# Fitting a minibinder to a PEP-CTERM protein

This site posed a problem of mixed chemistry. It consisted mostly of loops, where exposed backbone and charged side chains lay beside small hydrophobic patches, so a binder had to cover nonpolar surface without leaving polar groups unpaired. The target was a PEP-CTERM protein-sorting domain-containing protein from Burkholderiales, and the binder was a helical protein of 80 residues. All structures and binding effects here were a model's predictions, and none was measured.

Target sequence: MKLHHIALAAIAAATFATQAQAAVFNGATTAGGNTFADYTSGSALSFDLDLASKAPITLNFTLESADFSGDAMTFNALVRNLSGLGFDSVRVSLSGITFAAPAGTITTDGFSGVSASTLTATEAMARFSPELTSEFYIGNPLANASAADWTLNLEGLKAGQQFSVTVAVPEPETYGLMAAGLGVMGLIARRRKAA

Starting binder: MELSPLEERFIDTLVQGFRNSVEMPEYYMKKYGISEEEVFRREAEALIDAIRNGKFAGYSPEVLDLAERLLREALEEALA

Folding the sequences together gives this model.
């Protein structure tokens, strides 16, 4: 009786866990008046990020067993520039996880466009021209035909592991150093191969 | 008209994005040597062109027409 009761409870708990979904969101690290809202649905991680400043936002997650049920884990964000500053670029950085193929998008719709982009296993970057004063989209938070969500690579990971996503507006000099040294890894990876 | 939550988010994003951009016209005025009024018109036109060029093909024509109308109204408010 005791053993059958325990087995029933364990099955029910596992069933509830699989129905519950996406990675556990453990909150954000924010500064400079920046705020966020969580619109995650299932394995599609989705956030609104309201940037009152150029300070970064880091979103923190813990993987759960349900995340390994076969659905792809994706990320998108709607980012609003409420800072009163123009953005030259944006960087999306991963810790504890990598991007999977195919690559997602970073897009704008207004006067400013994306003039360049780069991608490494842990970093996606876009440059804006002219400087962006409005919103931009990481992935496809609005279900637009011209955008695609970013996919996170769960290979080699397990339940209980932690990861983070950081959205930052680098200073122009920092962006230039990253592009010259590290931030142009897609192109540099081909240079490494070709050299 | 009755809008889904996604359709509301879409329209609010475009309209609020326009309104945020018109609060900071100096970047474009200085960079392109254009008036504040022309900054407002160019920002609205870029958004309307994105709608008309099929960038948002996942929304119904009625939702897209509403978005365009609200952007034009926001432009008129900014120019007033």
């Amino acid at each position: 009786m005791k053993l059958h009761h325990i087995a029933l409870a364990a099955i029910a708990a596992a069933t509830f866990a699989t129905q519950a979904q996406a990675a556990v969101f453990n909150g954000a690290t924010t500064a400079g008046g920046n705020t966020f809202a969580d619109y995650t649905s299932g394995s599609a991680l989705s956030f609104d990020l309201d940037l009152a400043s150029k300070a970064p936002i880091t979103l923190n997650f813990t993987l759960e067993s349900a995340d390994f049920s076969g659905d792809a884990m994706t990320f998108n964000a709607l980012v609003r520039n409420l800072s009163g500053l123009g953005f030259d670029s944006v960087r999306v950085s991963l810790s504890g996880i990598t991007f999977a193929a195919p690559a997602g998008t970073i897009t704008t719709d207004g006067f400013s466009g994306v003039s360049a982009s780069t991608l490494t296993a842990t970093e996606a970057m876009a440059r804006f021209s002219p400087e962006l004063t409005s919103e931009f989209y990481i992935g496809n938070p609005l279900a637009n035909a011209s955008a695609a969500d970013w996919t996170l690579n769960l290979e080699g990971l397990k339940a209980g592991q932690q990861f983070s996503v950081t959205v930052a507006v680098p200073e122009p000099e920092t962006y230039g150093l990253m592009a010259a040294g590290l931030g142009v890894m897609g192109l540099i990876a081909r240079r490494r191969k070709a050299a | 008209m009755e809008l889904s939550p996604l359709e509301e988010r879409f329209i609010d994003t475009l309209v609020q994005g326009f309104r945020n951009s018109v609060e900071m016209p100096e970047y474009y005025m200085k960079k392109y040597g254009i008036s504040e009024e022309e900054v407002f018109r160019r920002e609205a036109e870029a958004l309307i062109d994105a709608i008309r060029n099929g960038k948002f093909a996942g929304y119904s024509p009625e939702v897209l027409d509403l978005a365009e109308r609200l952007l034009r109204e926001a432009l008129e408010e900014a120019l007033a």

Each mutant was built on, and compared with, the best design so far, called the baseline.

## Helices against the target's loops

For E43L with K55R, the model expected binding to fall. Binder Glu43 had hydrogen-bonded to the backbone of target Phe111, while binder Lys55 had bonded to the backbone of target Thr108 and formed a salt bridge with target Asp109. Leucine's side chain cannot hydrogen-bond, a plausible cost, but the mutant could not be placed reliably and neither edit was isolated.

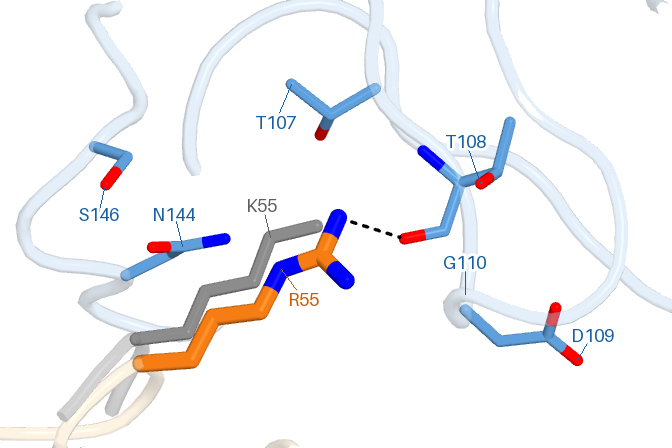
K55R near target Thr108 and Asp109, with the old side chain gray, the new one orange and target residues blue. Throughout, dashed lines are the polar contacts of just the one model drawn; the text goes by what most predictions agree on, which may be fewer bonds.

Y27F with A46G was flagged as lower in predicted affinity. Binder Tyr27 had hydrogen-bonded to the backbone of target Gly86, and binder Ala46 had rested on target Gly110. No dependable pose emerged, and losing either the hydroxyl or the methyl could have been responsible.

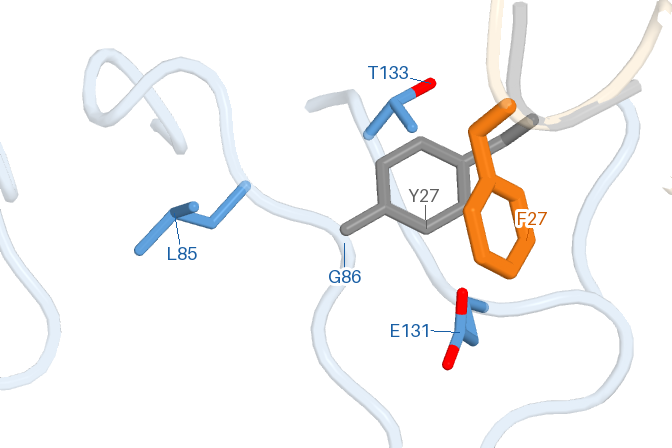
Y27F laid onto the earlier pose, beside target Leu85, Gly86, Glu131 and Thr133.

Adding T13N and G17L was expected to weaken binding. Binder Thr13 had nestled against target Leu78, Glu135 and Leu142, while binder Gly17 had grazed target Ser134 and Glu135. Asparagine may have been too polar and leucine too bulky, though the mutant's placement was too uncertain to tell.

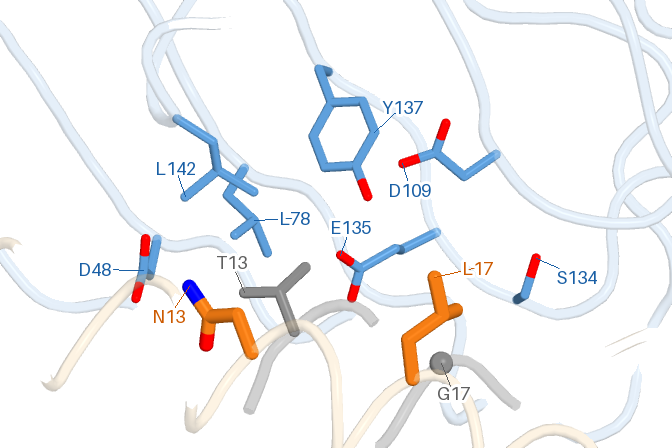
T13N and G17L among target Leu78, Ser134, Glu135 and Leu142.

The K31A, A50S mutant was predicted to bind far better and became the baseline. Binder Ala31 touched target Pro130, as lysine had. Binder Ser50 made no lasting contact, where alanine had brushed target Asp109. The binder also shifted on the target, but these contacts did not explain the gain or assign it to either edit.

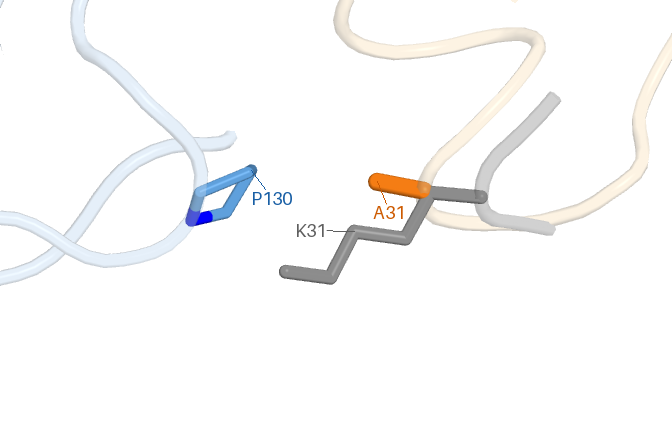
K31A beside target Pro130, with the old binder laid onto the new pose.

## Helices 1 and 3

Carrying S21G and L47Q, the modelled complex appeared about as stable as the baseline, which was retained. Binder Gly21 gave up serine's hydrogen bond to target Thr133, while binder Gln47 kept leucine's contact with target Asp109 and added a hydrogen bond. Elsewhere, binder Arg9 gained a bond to target Ser46, and binder Lys55 lost its bond to target Thr108. Gains and losses may have cancelled.

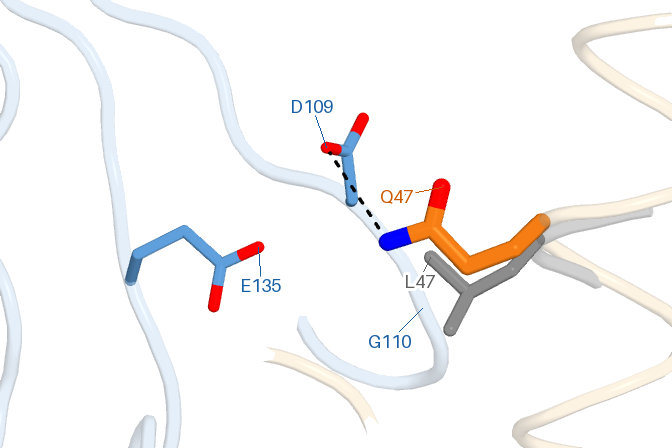
L47Q beside target Asp109, Gly110 and Glu135.

For P5A, the model expected binding to hold, and the edit was set aside. Neither proline nor alanine, near the start of binder helix 1, engaged the target consistently.

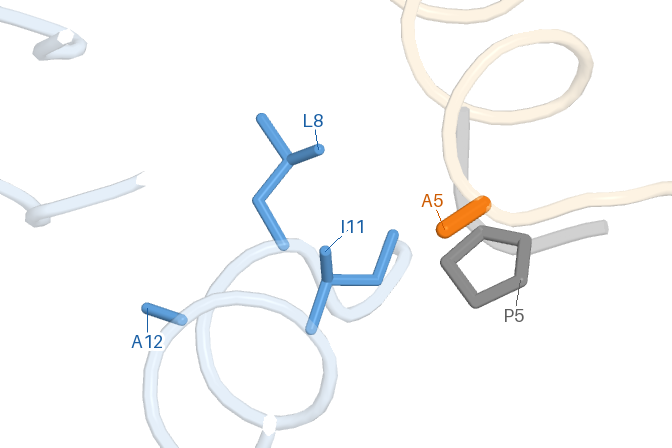
P5A with target Leu8, Ile11 and Ala12.

L47Y was flagged as far higher in predicted affinity and was carried forward. Binder Leu47, in helix 3, had leaned on target Asp109. Tyrosine extended that packing to target Gly110 and Glu135 and hydrogen-bonded to target Ser134 and Glu135. A broad ring tipped with a hydroxyl probably suited this polar surface by covering it while supplying a bonding partner. The gain came even though binder Tyr28 lost its hydrogen bond to target Ser112 and binder Arg9 now lay near target Arg80.

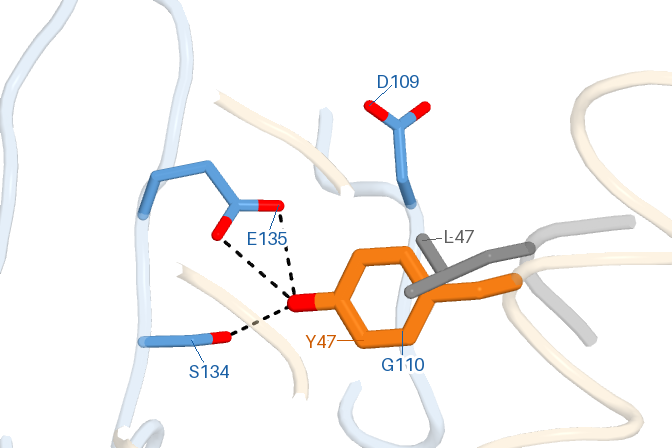
L47Y among target Asp109, Gly110, Ser134 and Glu135.

## The binder's loops and their neighbours

Adding N20V and M24G was expected to loosen binding. Binder Asn20 had hydrogen-bonded to the backbone of target Asn81, which valine only skimmed. Binder Met24 had covered target Gly84, Leu85 and Thr133, whereas glycine held no stable contact. Either loss could have mattered, and binder Ala31 also left target Pro130.

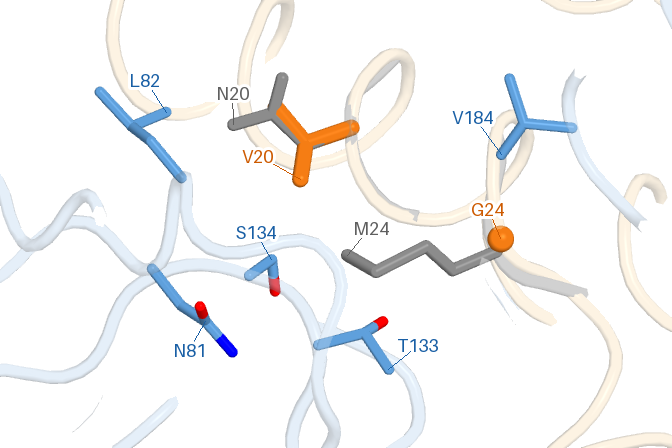
N20V and M24G near target Asn81, Leu82 and Thr133, with the old binder laid onto the new pose.

The Y27M, F56L mutant was predicted to bind worse. Binder Met27 retained some packing but lost tyrosine's contact with target Leu85 and its bond to the target Gly86 backbone. Binder Leu56 merely grazed target Ala145, where phenylalanine had lain against target Asp109 and Asn144. Neither replacement seemed to cover the surface as the rings had.

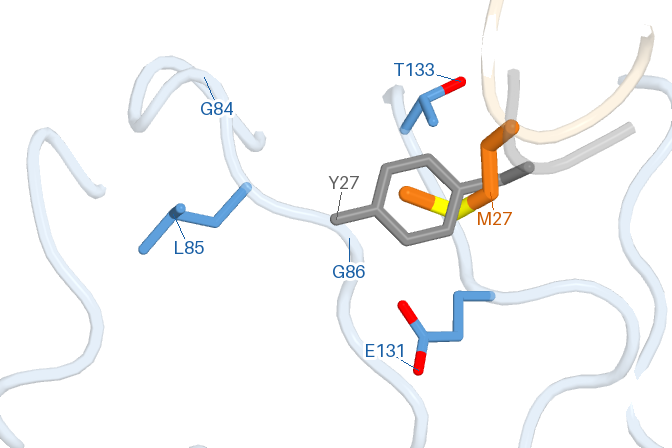
Y27M beside target Leu85, Gly86, Glu131 and Thr133.

With F56H, the computed complex looked about as stable as the baseline, so phenylalanine stayed. Binder His56 lost contact with target Asn144, but touched target Asp109 and Leu142 and hydrogen-bonded to both, the latter through its backbone. Those bonds may only have repaid the cost of taking a polar ring out of water.

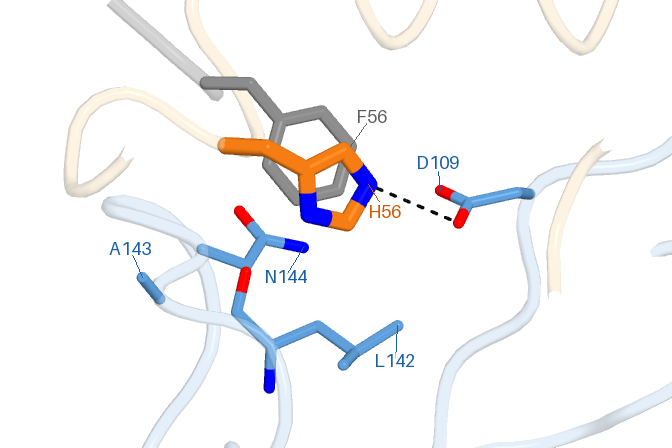
F56H among target Asp109, Leu142, Ala143 and Asn144.

## Around target Gly110 and Leu142

For A46G, the model expected binding to fall sharply. Binder Ala46 had fitted against target Gly110 and Phe111, while glycine scarcely reached the former. Binder Tyr47 also lost its bond to target Ser134, and binder Ser50 lost a contact it had acquired with target Asp109. The methyl probably both filled a small space and steadied helix 3, since glycine makes helices more flexible.

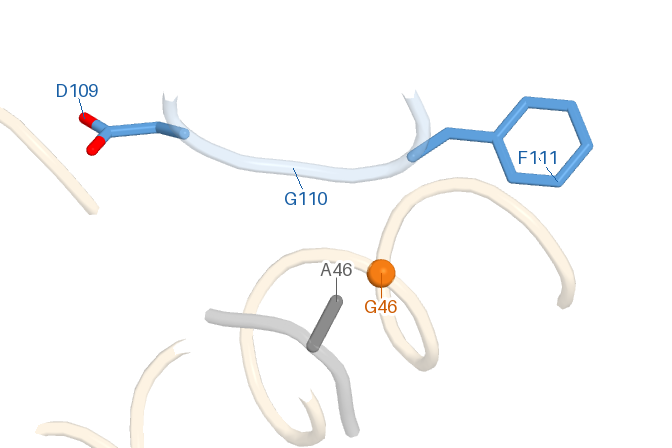
A46G facing target Asp109, Gly110 and Phe111.

R9L with F10L was flagged as higher in predicted affinity, and both edits joined the baseline. Binder Arg9 had formed a salt bridge with target Asp48 but sat near the positive charge of target Arg80. Leucine kept the packing against target Leu78 and Leu142, so relief from repulsion may have outweighed the lost bridge. Binder residue 10 only brushed target Leu142 before and after, yet its share could not be separated. Binder Leu14 also gained contact with target Asp109.

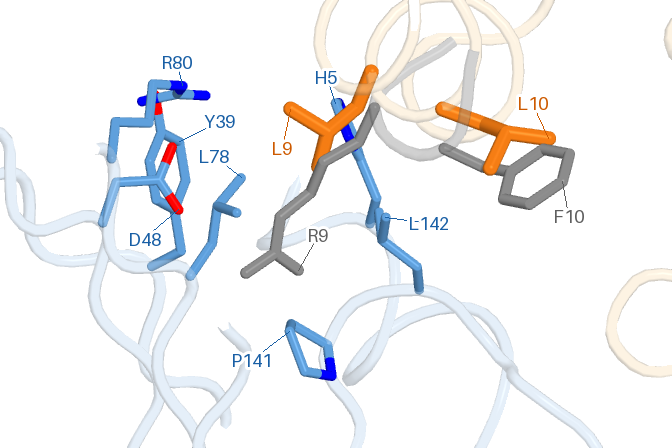
R9L and F10L near target Asp48, Leu78, Arg80 and Leu142.

Adding L6M and Y59L was expected to make binding far weaker. Binder Leu6 had rested against target Leu142, whose backbone had hydrogen-bonded to binder Tyr59. Disturbing both holds on one residue may have been costly, but there was no trustworthy pose to inspect.

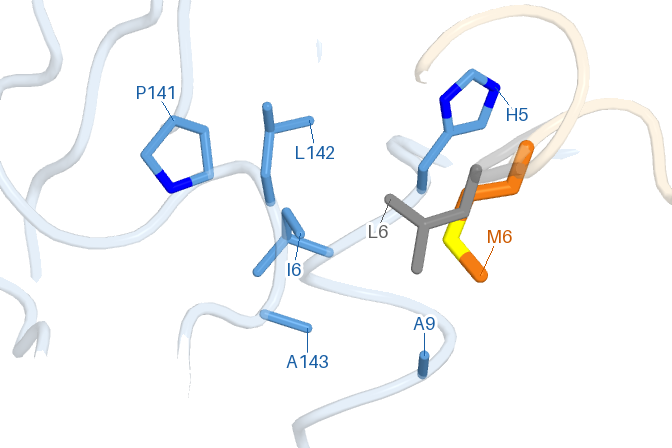
L6M laid onto the earlier pose, near target Pro141, Leu142 and Ala143.

## Around target Asp109 and Phe111

The K55E, F56R mutant was predicted to bind far worse. Binder Lys55 had paired with target Asp109, and binder Phe56 had packed against that same residue. Glutamate would put like charges together, and arginine would remove the ring. Both explanations remained inferences, as the model found no convincing placement.

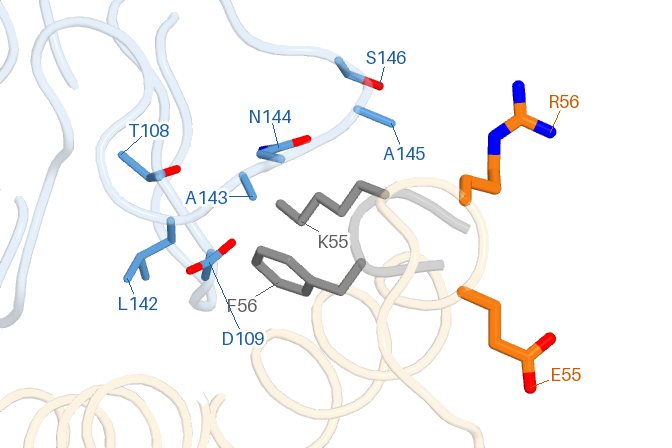
K55E and F56R laid onto the earlier pose, near target Thr108, Asp109 and Asn144.

Carrying M24N and F56Y, the modelled complex appeared about as stable as the baseline, and neither edit was kept. Binder Asn24 retained only target Gly84 among methionine's contacts. Binder Tyr56 preserved the ring's packing, reached target Leu142 and hydrogen-bonded to target Asp109. The edits may have offset each other, or both mattered little.

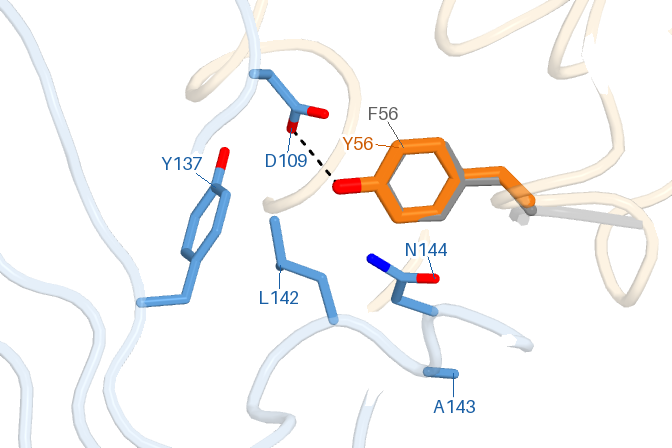
F56Y near target Asp109, Leu142 and Asn144, with the old binder laid onto the new pose.

For Y28R with A46L, the model expected a large drop in binding. Binder Tyr28 had lain against target Phe111, Ser112 and Pro130 and bonded to target Thr133, while binder Ala46 had met target Gly110. The new arrangement was unresolved, but arginine may have fitted the ring's niche poorly, and leucine may have crowded the target loop.

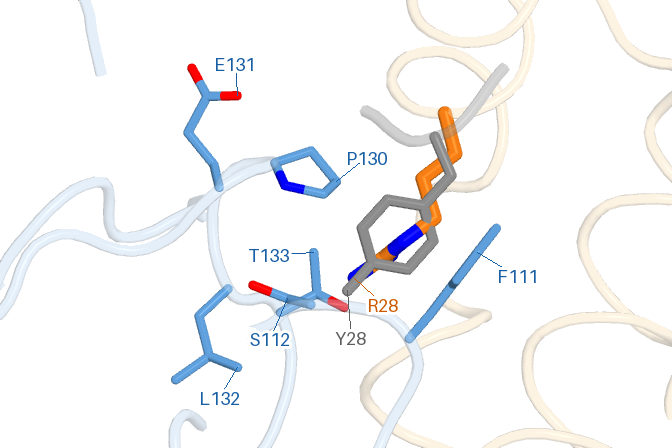
Y28R laid onto the earlier pose, among target Phe111, Ser112, Pro130 and Thr133.

## The edges of the interface

P5A, tried on the updated baseline, was flagged as about level in predicted affinity and again left out. Binder Pro5 had only grazed target His5, and alanine made no persistent contact, so there was apparently little to lose.

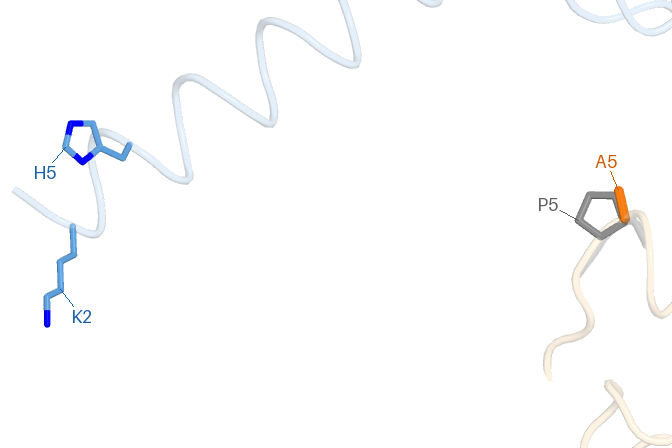
P5A near target Lys2 and His5.

Adding L6Y and A31M was expected to weaken binding. Binder Tyr6 kept leucine's contact with target Leu142 and added bonds to the backbones of target Pro141 and Ala143. Binder Met31 still touched target Pro130, although binder Tyr28 lost contact with target Ser112. These contacts did not readily explain the decline. A long side chain at binder position 31 may have been unfavorable, which would also fit the earlier lysine.

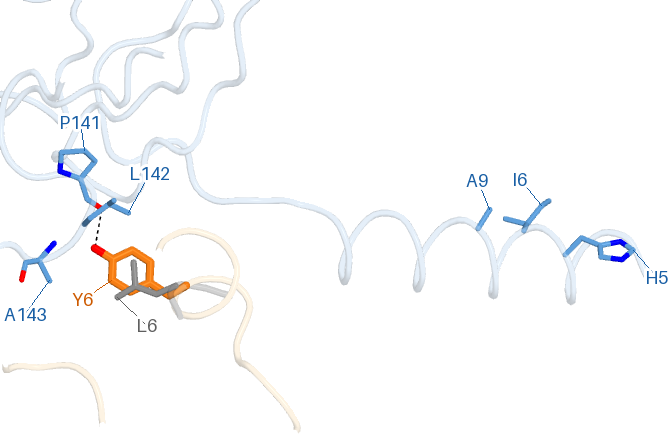
L6Y near target Pro141, Leu142 and Ala143.

## The whole interface

The best design carried R9L, F10L, K31A, L47Y and A50S. It was predicted to bind far better than the start, with a confidently modelled interface.

Final binder: MELSPLEELLIDTLVQGFRNSVEMPEYYMKAYGISEEEVFRREAEAYIDSIRNGKFAGYSPEVLDLAERLLREALEEALA

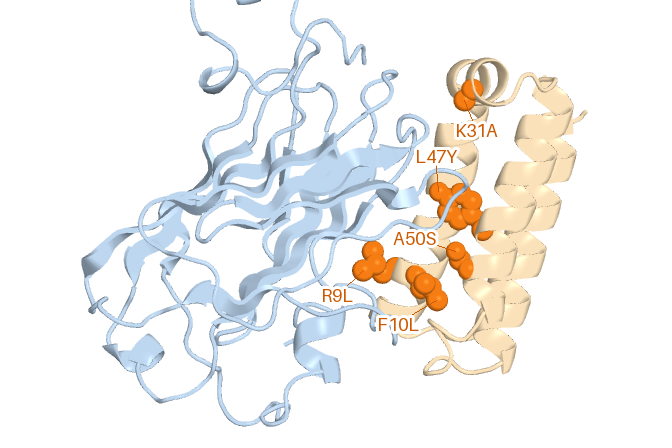
The final complex, with the target pale blue, the binder pale orange and side chains that differ from the start as orange spheres.

The predictions favored tyrosines that both packed and hydrogen-bonded against the target's loops. Binder Tyr47 gave the clearest evidence, with Tyr27 and Tyr28 supported only by paired edits. Around target Leu78 and Leu142, the preferred binder offered Leu6, Leu9 and Thr13 for packing and Tyr59 for a backbone bond. Beside target Asp109, it offered a positive Lys55 and a ring at position 56, where phenylalanine, histidine and probably tyrosine served similarly.

The predictions also favored alanine at binder position 46 and, less certainly, at 31. They disfavored glycine at 46 and, within paired edits, bulk at 17 or 46, negative charge at 55, and removal of the bonds that binder Asn20, Tyr27, Glu43 and Tyr59 made to the target's backbone. Extra hydrogen bonds alone did not reliably improve predicted binding.